Our target is a bacterial arginine-tRNA ligase, the enzyme that attaches arginine to its transfer RNA. The site is a largely helical surface, bordered by loops, that mixes aromatic, aliphatic and charged side chains.

Here is the target: MPFGIGAVKYADLSKNRTTDYIFDWDNMLALEGNTAPYMQYAYTRVASIFKRAGIEENSLIGDLQLVDDREKALATRLLQFEETLYAVAREGTPHTMCSYLYDVAGLFSGFYENCPILNHDDQAIRNSRLQLAALTARTLKQGLDTLGIETVERM

And here is the starting design, a minibinder of 88 residues: MTLYEFKEKMSKLSEEERREIFRNLANHPRWGGRAKKIYQNNVKAFTEYVKKDEKRNEDGQAAAEVGREQIETFKEVIEVLEEEEAKQ

Backbone model:
Amino acid sequence: MPFGIGAVKYADLSKNRTTDYIFDWDNMLALEGNTAPYMQYAYTRVASIFKRAGIEENSLIGDLQLVDDREKALATRLLQFEETLYAVAREGTPHTMCSYLYDVAGLFSGFYENCPILNHDDQAIRNSRLQLAALTARTLKQGLDTLGIETVERM
Amino acid sequence: MTLYEFKEKMSKLSEEERREIFRNLANHPRWGGRAKKIYQNNVKAFTEYVKKDEKRNEDGQAAAEVGREQIETFKEVIEVLEEEEAKQ
């Protein structure tokens, strides 16, 4: 049931509202038919990894060891989440969050398809890649939550 | 309520409670008319993603299995939406 987040009831009448915010949400979500499923499938991939590993996403500790350019590109983009969130809040431009999450999903796809996670021989790199996947999932989830809150408010 | 909290609550709902939520979506004054197209597109997109992943490796096969379960959920939502449309 995690998919269709923007269409699921999440009403809270006491929270932040703007007219421009509501307008932008309709345009971005309805007109970008593949954007939401593309981001949601990235989350699906991460969820399946942790299901196979038998561990919780929040149980990981240790330093990141970014040895592949695709890991570095993904990590760099993830660091911009807070900046993106502030821009959305300041300017009322939810399309900025959608573009950011789309970029993250694409970078994750490249990482996921080319950087073995569970099959990697080096435990430190395996743990680092699991952490990167978990951070990606949390970032997508938080960003989708922001977009889902906007959709619920319009409903 | 956060999306995480919402997911936890949804996983504990009965089938009838879940269907009631989907009926409320179908009757939503703004989203009801667009929701079916969104879920139909999700089915189409996930079907292609699942096909690619299931041929990739064990990680891909696991992701495809989760993706297929999600496709079935999207189809259930579409069926409820179509039932509500027929009443209008």

Every structure and every outcome comes from computer predictions, not from measurement. At each step, a script changes the best design so far, which I call the template.

We begin with Y4K and D53E. The binder's Tyr4 has no lasting contact with the target, while its Asp53, on helix 3, hydrogen-bonds to target Tyr41, rests against it, and forms a salt bridge with target Arg45. The variant is predicted to be a far weaker binder than the template, with no reliable placement on the target. Glutamate keeps the charge but may reach too far, though we cannot separate the two changes.

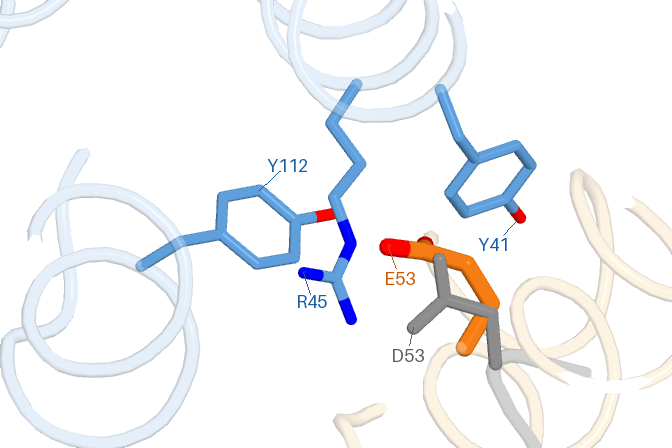
D53E laid onto the template's pose, with the old side chain in gray, the new one in orange, and target Tyr41, Arg45 and Tyr112 in blue. Only one of the repeated predictions is pictured each time, with dashes for its possible hydrogen bonds; some don't hold up in repeat predictions, and the text doesn't count them.

Next come R18I and A45L. Binder Arg18 has no regular partner, and Ala45, on helix 3, sits against target Pro37. The computed verdict is an impaired binder. Leucine reaches target Asn34 as well as Pro37, and the binder shifts, bringing its Ile38 against target Leu29. The added bulk may displace the helix, but R18I could also contribute.

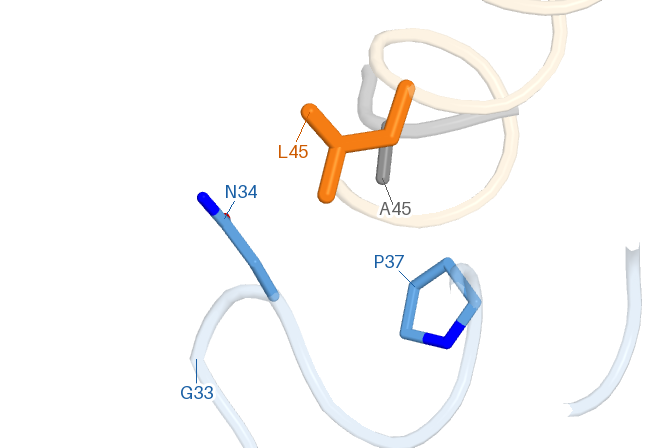
A45L beside target Gly33, Asn34 and Pro37.

Now A45L, at that same contact with target Pro37, is paired with L3H on helix 1, where Leu3 makes no consistent contact. This mutant is expected to bind much less avidly than the template, and no dependable pose emerges. Both designs carrying Leu45 lose ground, which casts suspicion on it without isolating it.

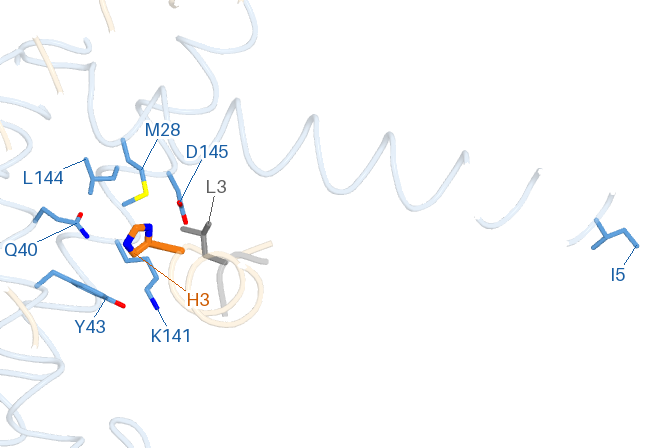
L3H among target residues including Met28, Gln40 and Tyr43.

The next step combines F6I and D53L. Binder Phe6 is not engaged with the target, whereas Asp53 holds the target's Tyr41 and Arg45. The variant is modelled as a far weaker binder, and its position is uncertain. Leucine can supply neither the hydrogen bond nor the salt bridge, a plausible cause, although F6I may share the blame.

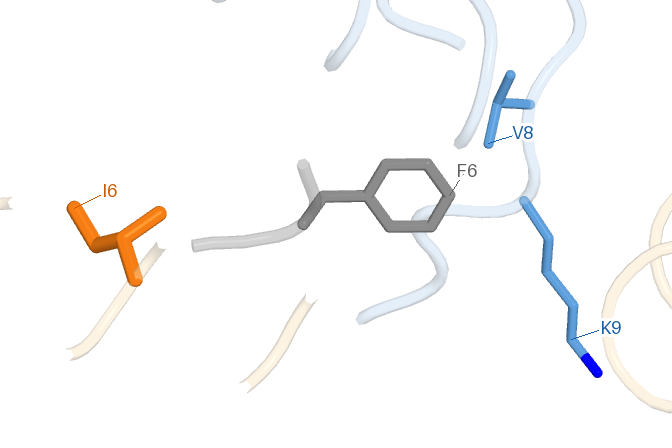
F6I laid onto the template's pose, near target Val8 and Lys9.

What about L3F alone, at the helix 1 leucine that has no settled partner? The predicted verdict is an equivalent binder, so we keep the template. The pose moves and the ring just grazes target Glu153, apparently too little to matter.

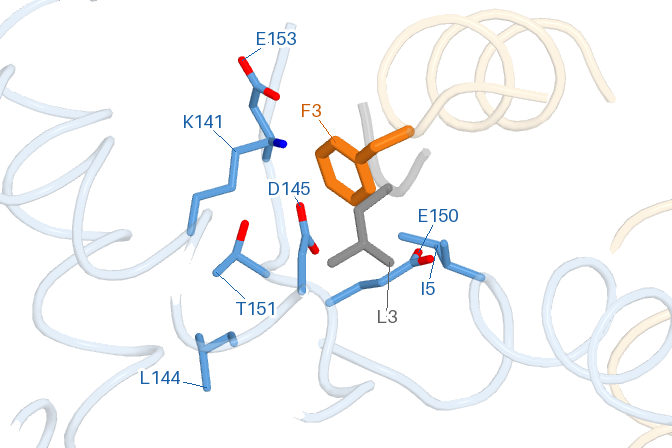
L3F near target Lys141, Asp145 and Glu153.

Y49K replaces a helix 3 tyrosine that lies against target Pro37, Tyr38 and Tyr41. The mutant is expected to bind far less avidly than the template. It finds no convincing pose, probably because a flexible, charged lysine is a poor substitute for a broad ring on this patch.

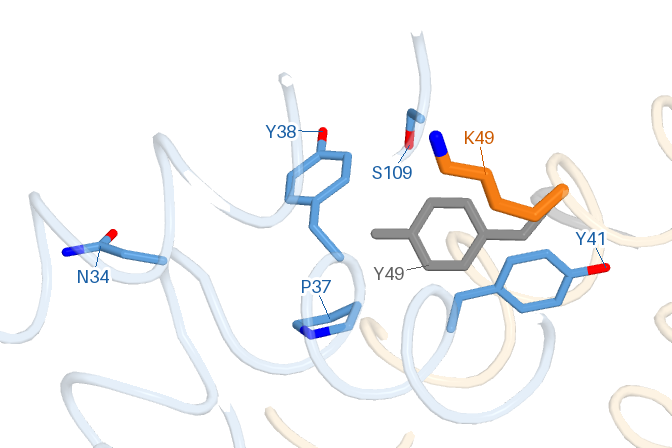
Y49K with target Pro37, Tyr38 and Tyr41.

K52R and D53E both preserve charge on helix 3. Binder Lys52 pairs with target Glu113, and binder Asp53 with target Tyr41 and Arg45. This variant is predicted to be a much weaker binder, again without a trustworthy pose. D53E has now appeared in two large losses, suggesting that length matters as well as charge, though neither step tests it alone.

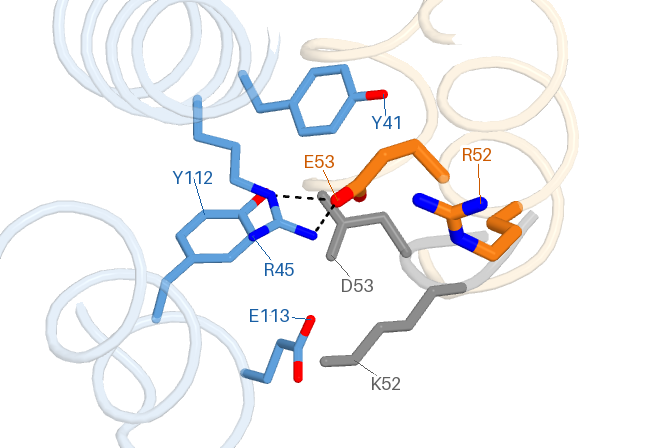
K52R and D53E with target Tyr41, Arg45, Tyr112 and Glu113.

Still on the starting design, we try K7Y, at a helix 1 lysine with no stable target contact. The computed verdict is a greatly improved binder, and it becomes the template. Tyr7 hydrogen-bonds to target Glu32, and the binder resettles, with its Thr2 against target Tyr43 and Lys141 and its Phe6 against target Trp25. Some polar links disappear, including the salt bridge from binder Asp59 to target Arg52. The gain likely reflects the recruitment of helix 1 into the interface.

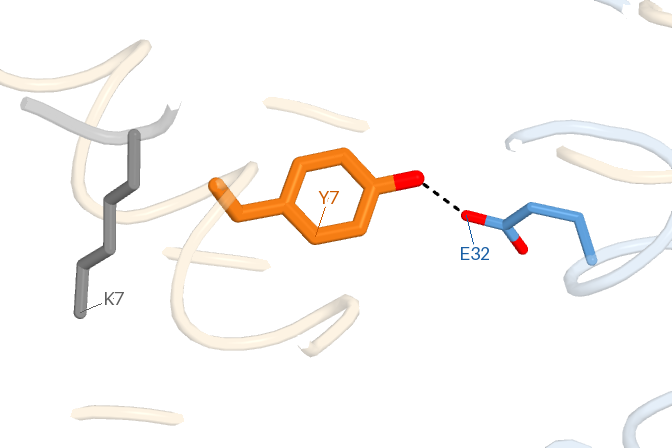
K7Y with target Glu32, the old binder laid onto the new pose.

F6Y adds a hydroxyl to a helix 1 ring that now nestles among target Phe23, Trp25 and Met28. The mutant is expected to bind less avidly than the new template. Tyr6 loses that patch, the pose shifts, and binder Thr2 and Tyr4 let go of target Tyr43 and Ala47. Presumably a polar hydroxyl is costly to bury in such greasy surroundings.

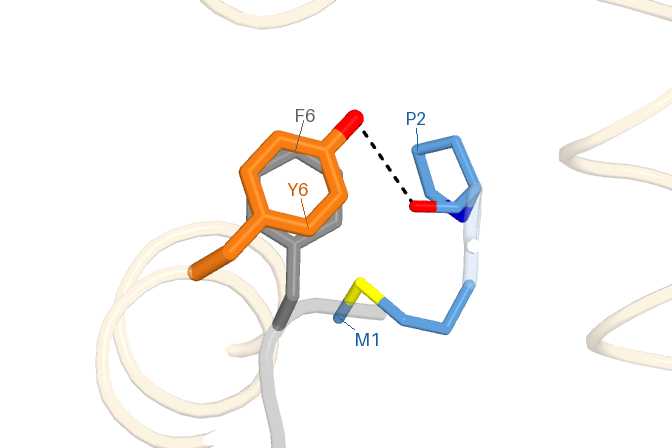
F6Y near target Met1 and Pro2, the old binder laid onto the new pose.

Then we have T2S and I38Q. Binder Thr2 leans on target Tyr43 and Lys141, while Ile38, on helix 3, only brushes target Glu32 and Gly33. The variant is modelled as a weaker binder. Serine retains just Tyr43, glutamine meets target Leu29, and in the shifted pose binder Ile21 and His28 leave target Trp25. That lost packing may explain the decline, and either change could cause it.

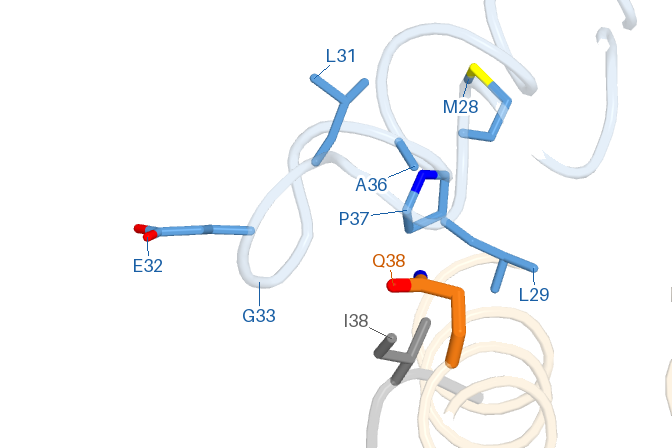
I38Q with target Leu29, Glu32 and Gly33.

D53Q, on its own, alters the aspartate that links target Tyr41 and Arg45. The predicted verdict is a severely impaired binder, with no credible pose. Here position 53 is isolated. Glutamine is longer and neutral, glutamate longer and charged, and leucine nonpolar, so all the results fit a need for both short reach and negative charge.

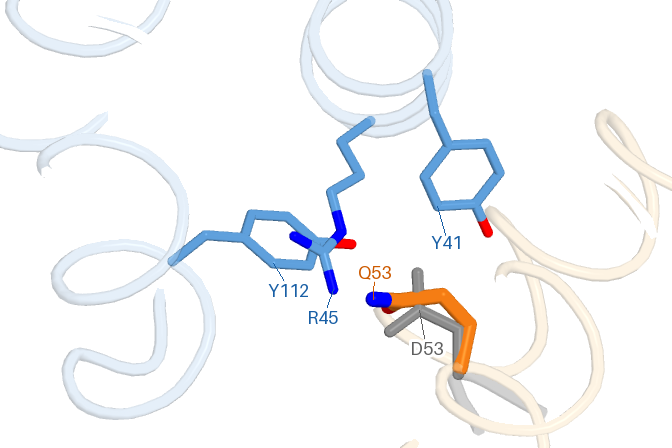
D53Q laid onto the template's pose, with target Tyr41, Arg45 and Tyr112.

Consider W31M with F46R. The binder's loop residue Trp31 contacts target Trp25, Asp26, Leu29 and Ala30, hydrogen-bonding to Asp26. Phe46, on helix 3, covers target Pro37, Gln40 and Tyr41. This mutant is expected to bind far less avidly, and cannot be placed with confidence. Removing two well-packed rings is the likely cause, though their shares are unknown.

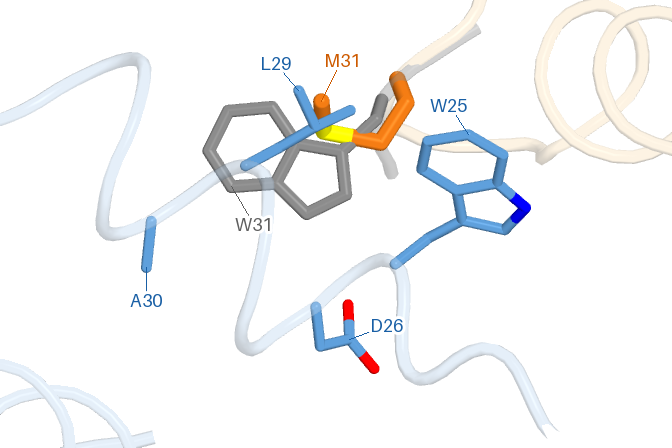
W31M laid onto the template's pose, with target Trp25, Asp26, Leu29 and Ala30.

F46A changes that same ring over target Pro37, Gln40 and Tyr41, and comes with R56F. The binder's loop residue Arg56 touches target Tyr112 and Glu113, hydrogen-bonds to the Tyr112 backbone, and lies near the like charge of target Arg45. The variant is predicted to be a far weaker binder. Ala46 loses contact, while Phe56 keeps the packing without the hydrogen bond, and binder Glu58 and Asp59 give up contacts with target Leu118 and Ile117. This fits a need for Phe46, but R56F may hurt too.

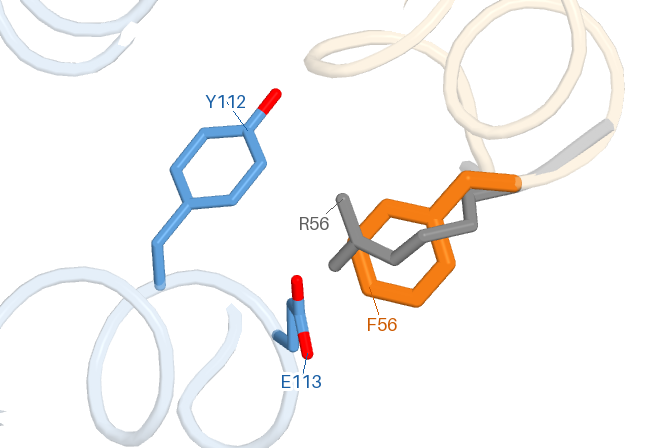
R56F against target Tyr112 and Glu113.

F22L takes us to helix 2, where Phe22 only skims target Trp25. The computed verdict is a heavily impaired binder. Leucine makes no lasting contact, the pose moves, and binder Phe6 comes off target Trp25 and Met28. Phe22's own light contact hardly explains this; perhaps its bulk supports the binder's helices.

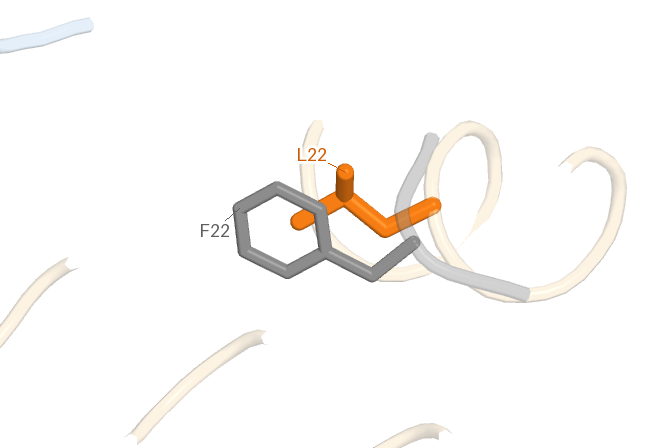
F22L, the old binder laid onto the new pose, with no target residue close enough to draw.

G60F puts a ring on helix 4, where glycine lightly touches target Tyr112. The mutant is expected to bind much less avidly than the template. Phenylalanine does reach target Ile49 and Tyr112, but the binder shifts, and its Arg56 and Asp59 lose hydrogen bonds to the target's backbone. Glycine probably permits a close approach that a ring obstructs.

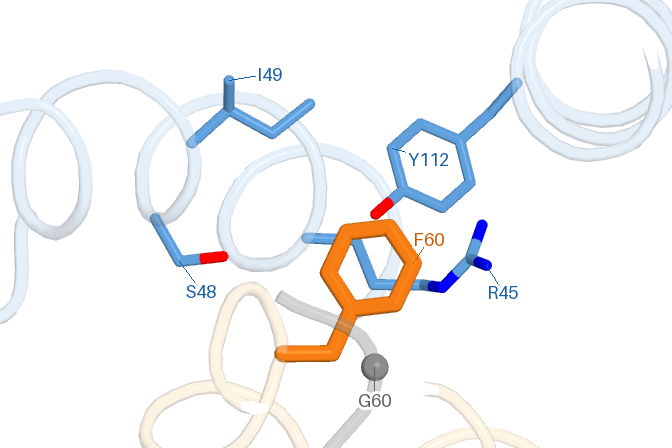
G60F among target Arg45, Ser48, Ile49 and Tyr112.

With F22W, we return to the phenylalanine at the edge of target Trp25. The variant is modelled as an equally effective binder, and the template stays. Tryptophan rests more fully on Trp25 for no clear gain. Set beside leucine, it suggests that this position needs a large aromatic side chain.

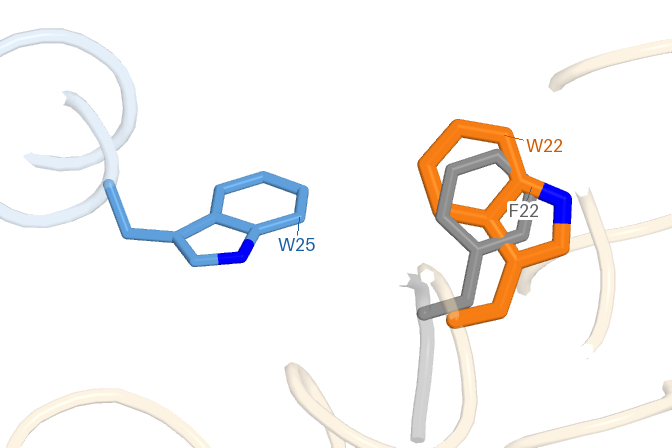
F22W beside target Trp25.

Now take L3F with Y39F. In this template, binder Leu3 contacts target Met28, Glu32 and Gln40, while Tyr39, on helix 3, grazes target Trp25, Leu29 and Glu32. The predicted verdict is an improved binder, and both changes join the template. Both new rings lie against target Met28 and Leu29, and Phe3 also touches target Gln40, hydrogen-bonding to it through its backbone. Binder Tyr7 gains a hydrogen bond to target Lys51. Better nonpolar coverage is a reasonable explanation. L3F was neutral earlier, but in a different pose, so neither change gets sole credit.

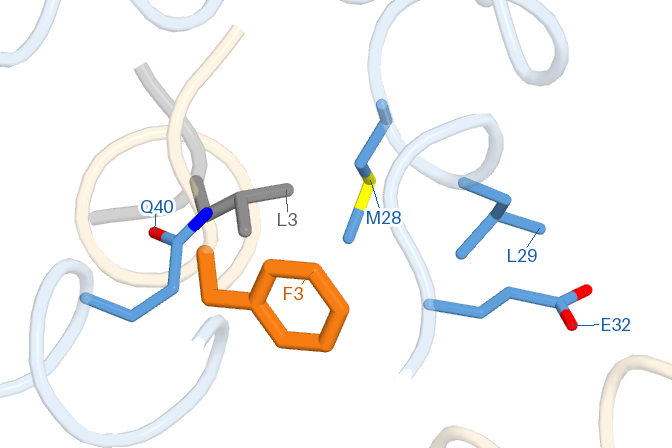
L3F with target Met28, Leu29, Glu32 and Gln40.

Y49W enlarges the helix 3 ring resting on target Tyr38 and Tyr41. The mutant is expected to bind about as well as the template, and is not kept. Tryptophan holds both partners, and small gains elsewhere come with binder Phe46 leaving target Pro37. Given the lysine result, an aromatic face seems to be what counts.

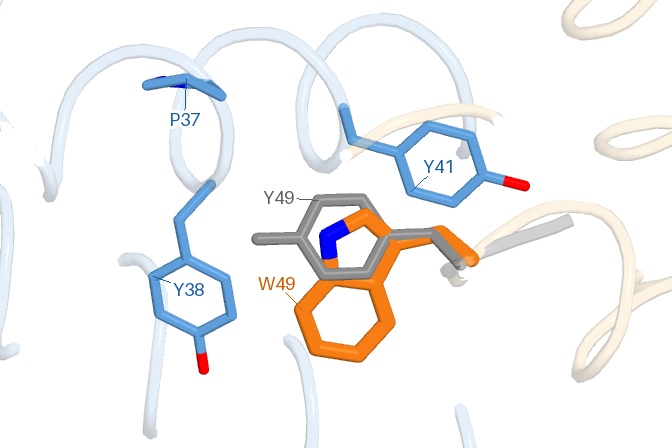
Y49W with target Pro37, Tyr38 and Tyr41.

The best design therefore carries L3F, K7Y and Y39F. It has a confidently modelled interface and is predicted to bind far better than the start.

Here is its sequence: MTFYEFYEKMSKLSEEERREIFRNLANHPRWGGRAKKIFQNNVKAFTEYVKKDEKRNEDGQAAAEVGREQIETFKEVIEVLEEEEAKQ

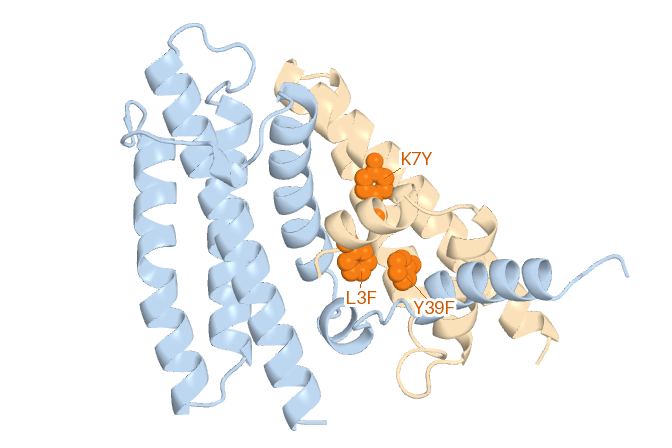
The final complex, with the target in pale blue, the binder in pale orange, and L3F, K7Y and Y39F as orange spheres.

So what does this target want from a binder? The predictions favor a short, negative Asp53 facing target Tyr41 and Arg45, flanked by an aromatic ring at binder position 49 and probably Phe46. They favor an engaged helix 1, with Tyr7 offering a hydrogen bond and Phe6 lying on target Trp25 and Met28. Binder Phe3 and Phe39, as a pair, suit target Met28 and Leu29. Binder position 22 takes a large aromatic residue, and its Trp31 looks worth keeping, though it is never tested alone.

The predictions argue against lengthening or neutralizing the binder's Asp53, putting lysine at 49, adding a hydroxyl at 6, shrinking 22, or crowding Gly60 with a ring. Even a position that scarcely meets the target can matter if changing it moves the whole binder.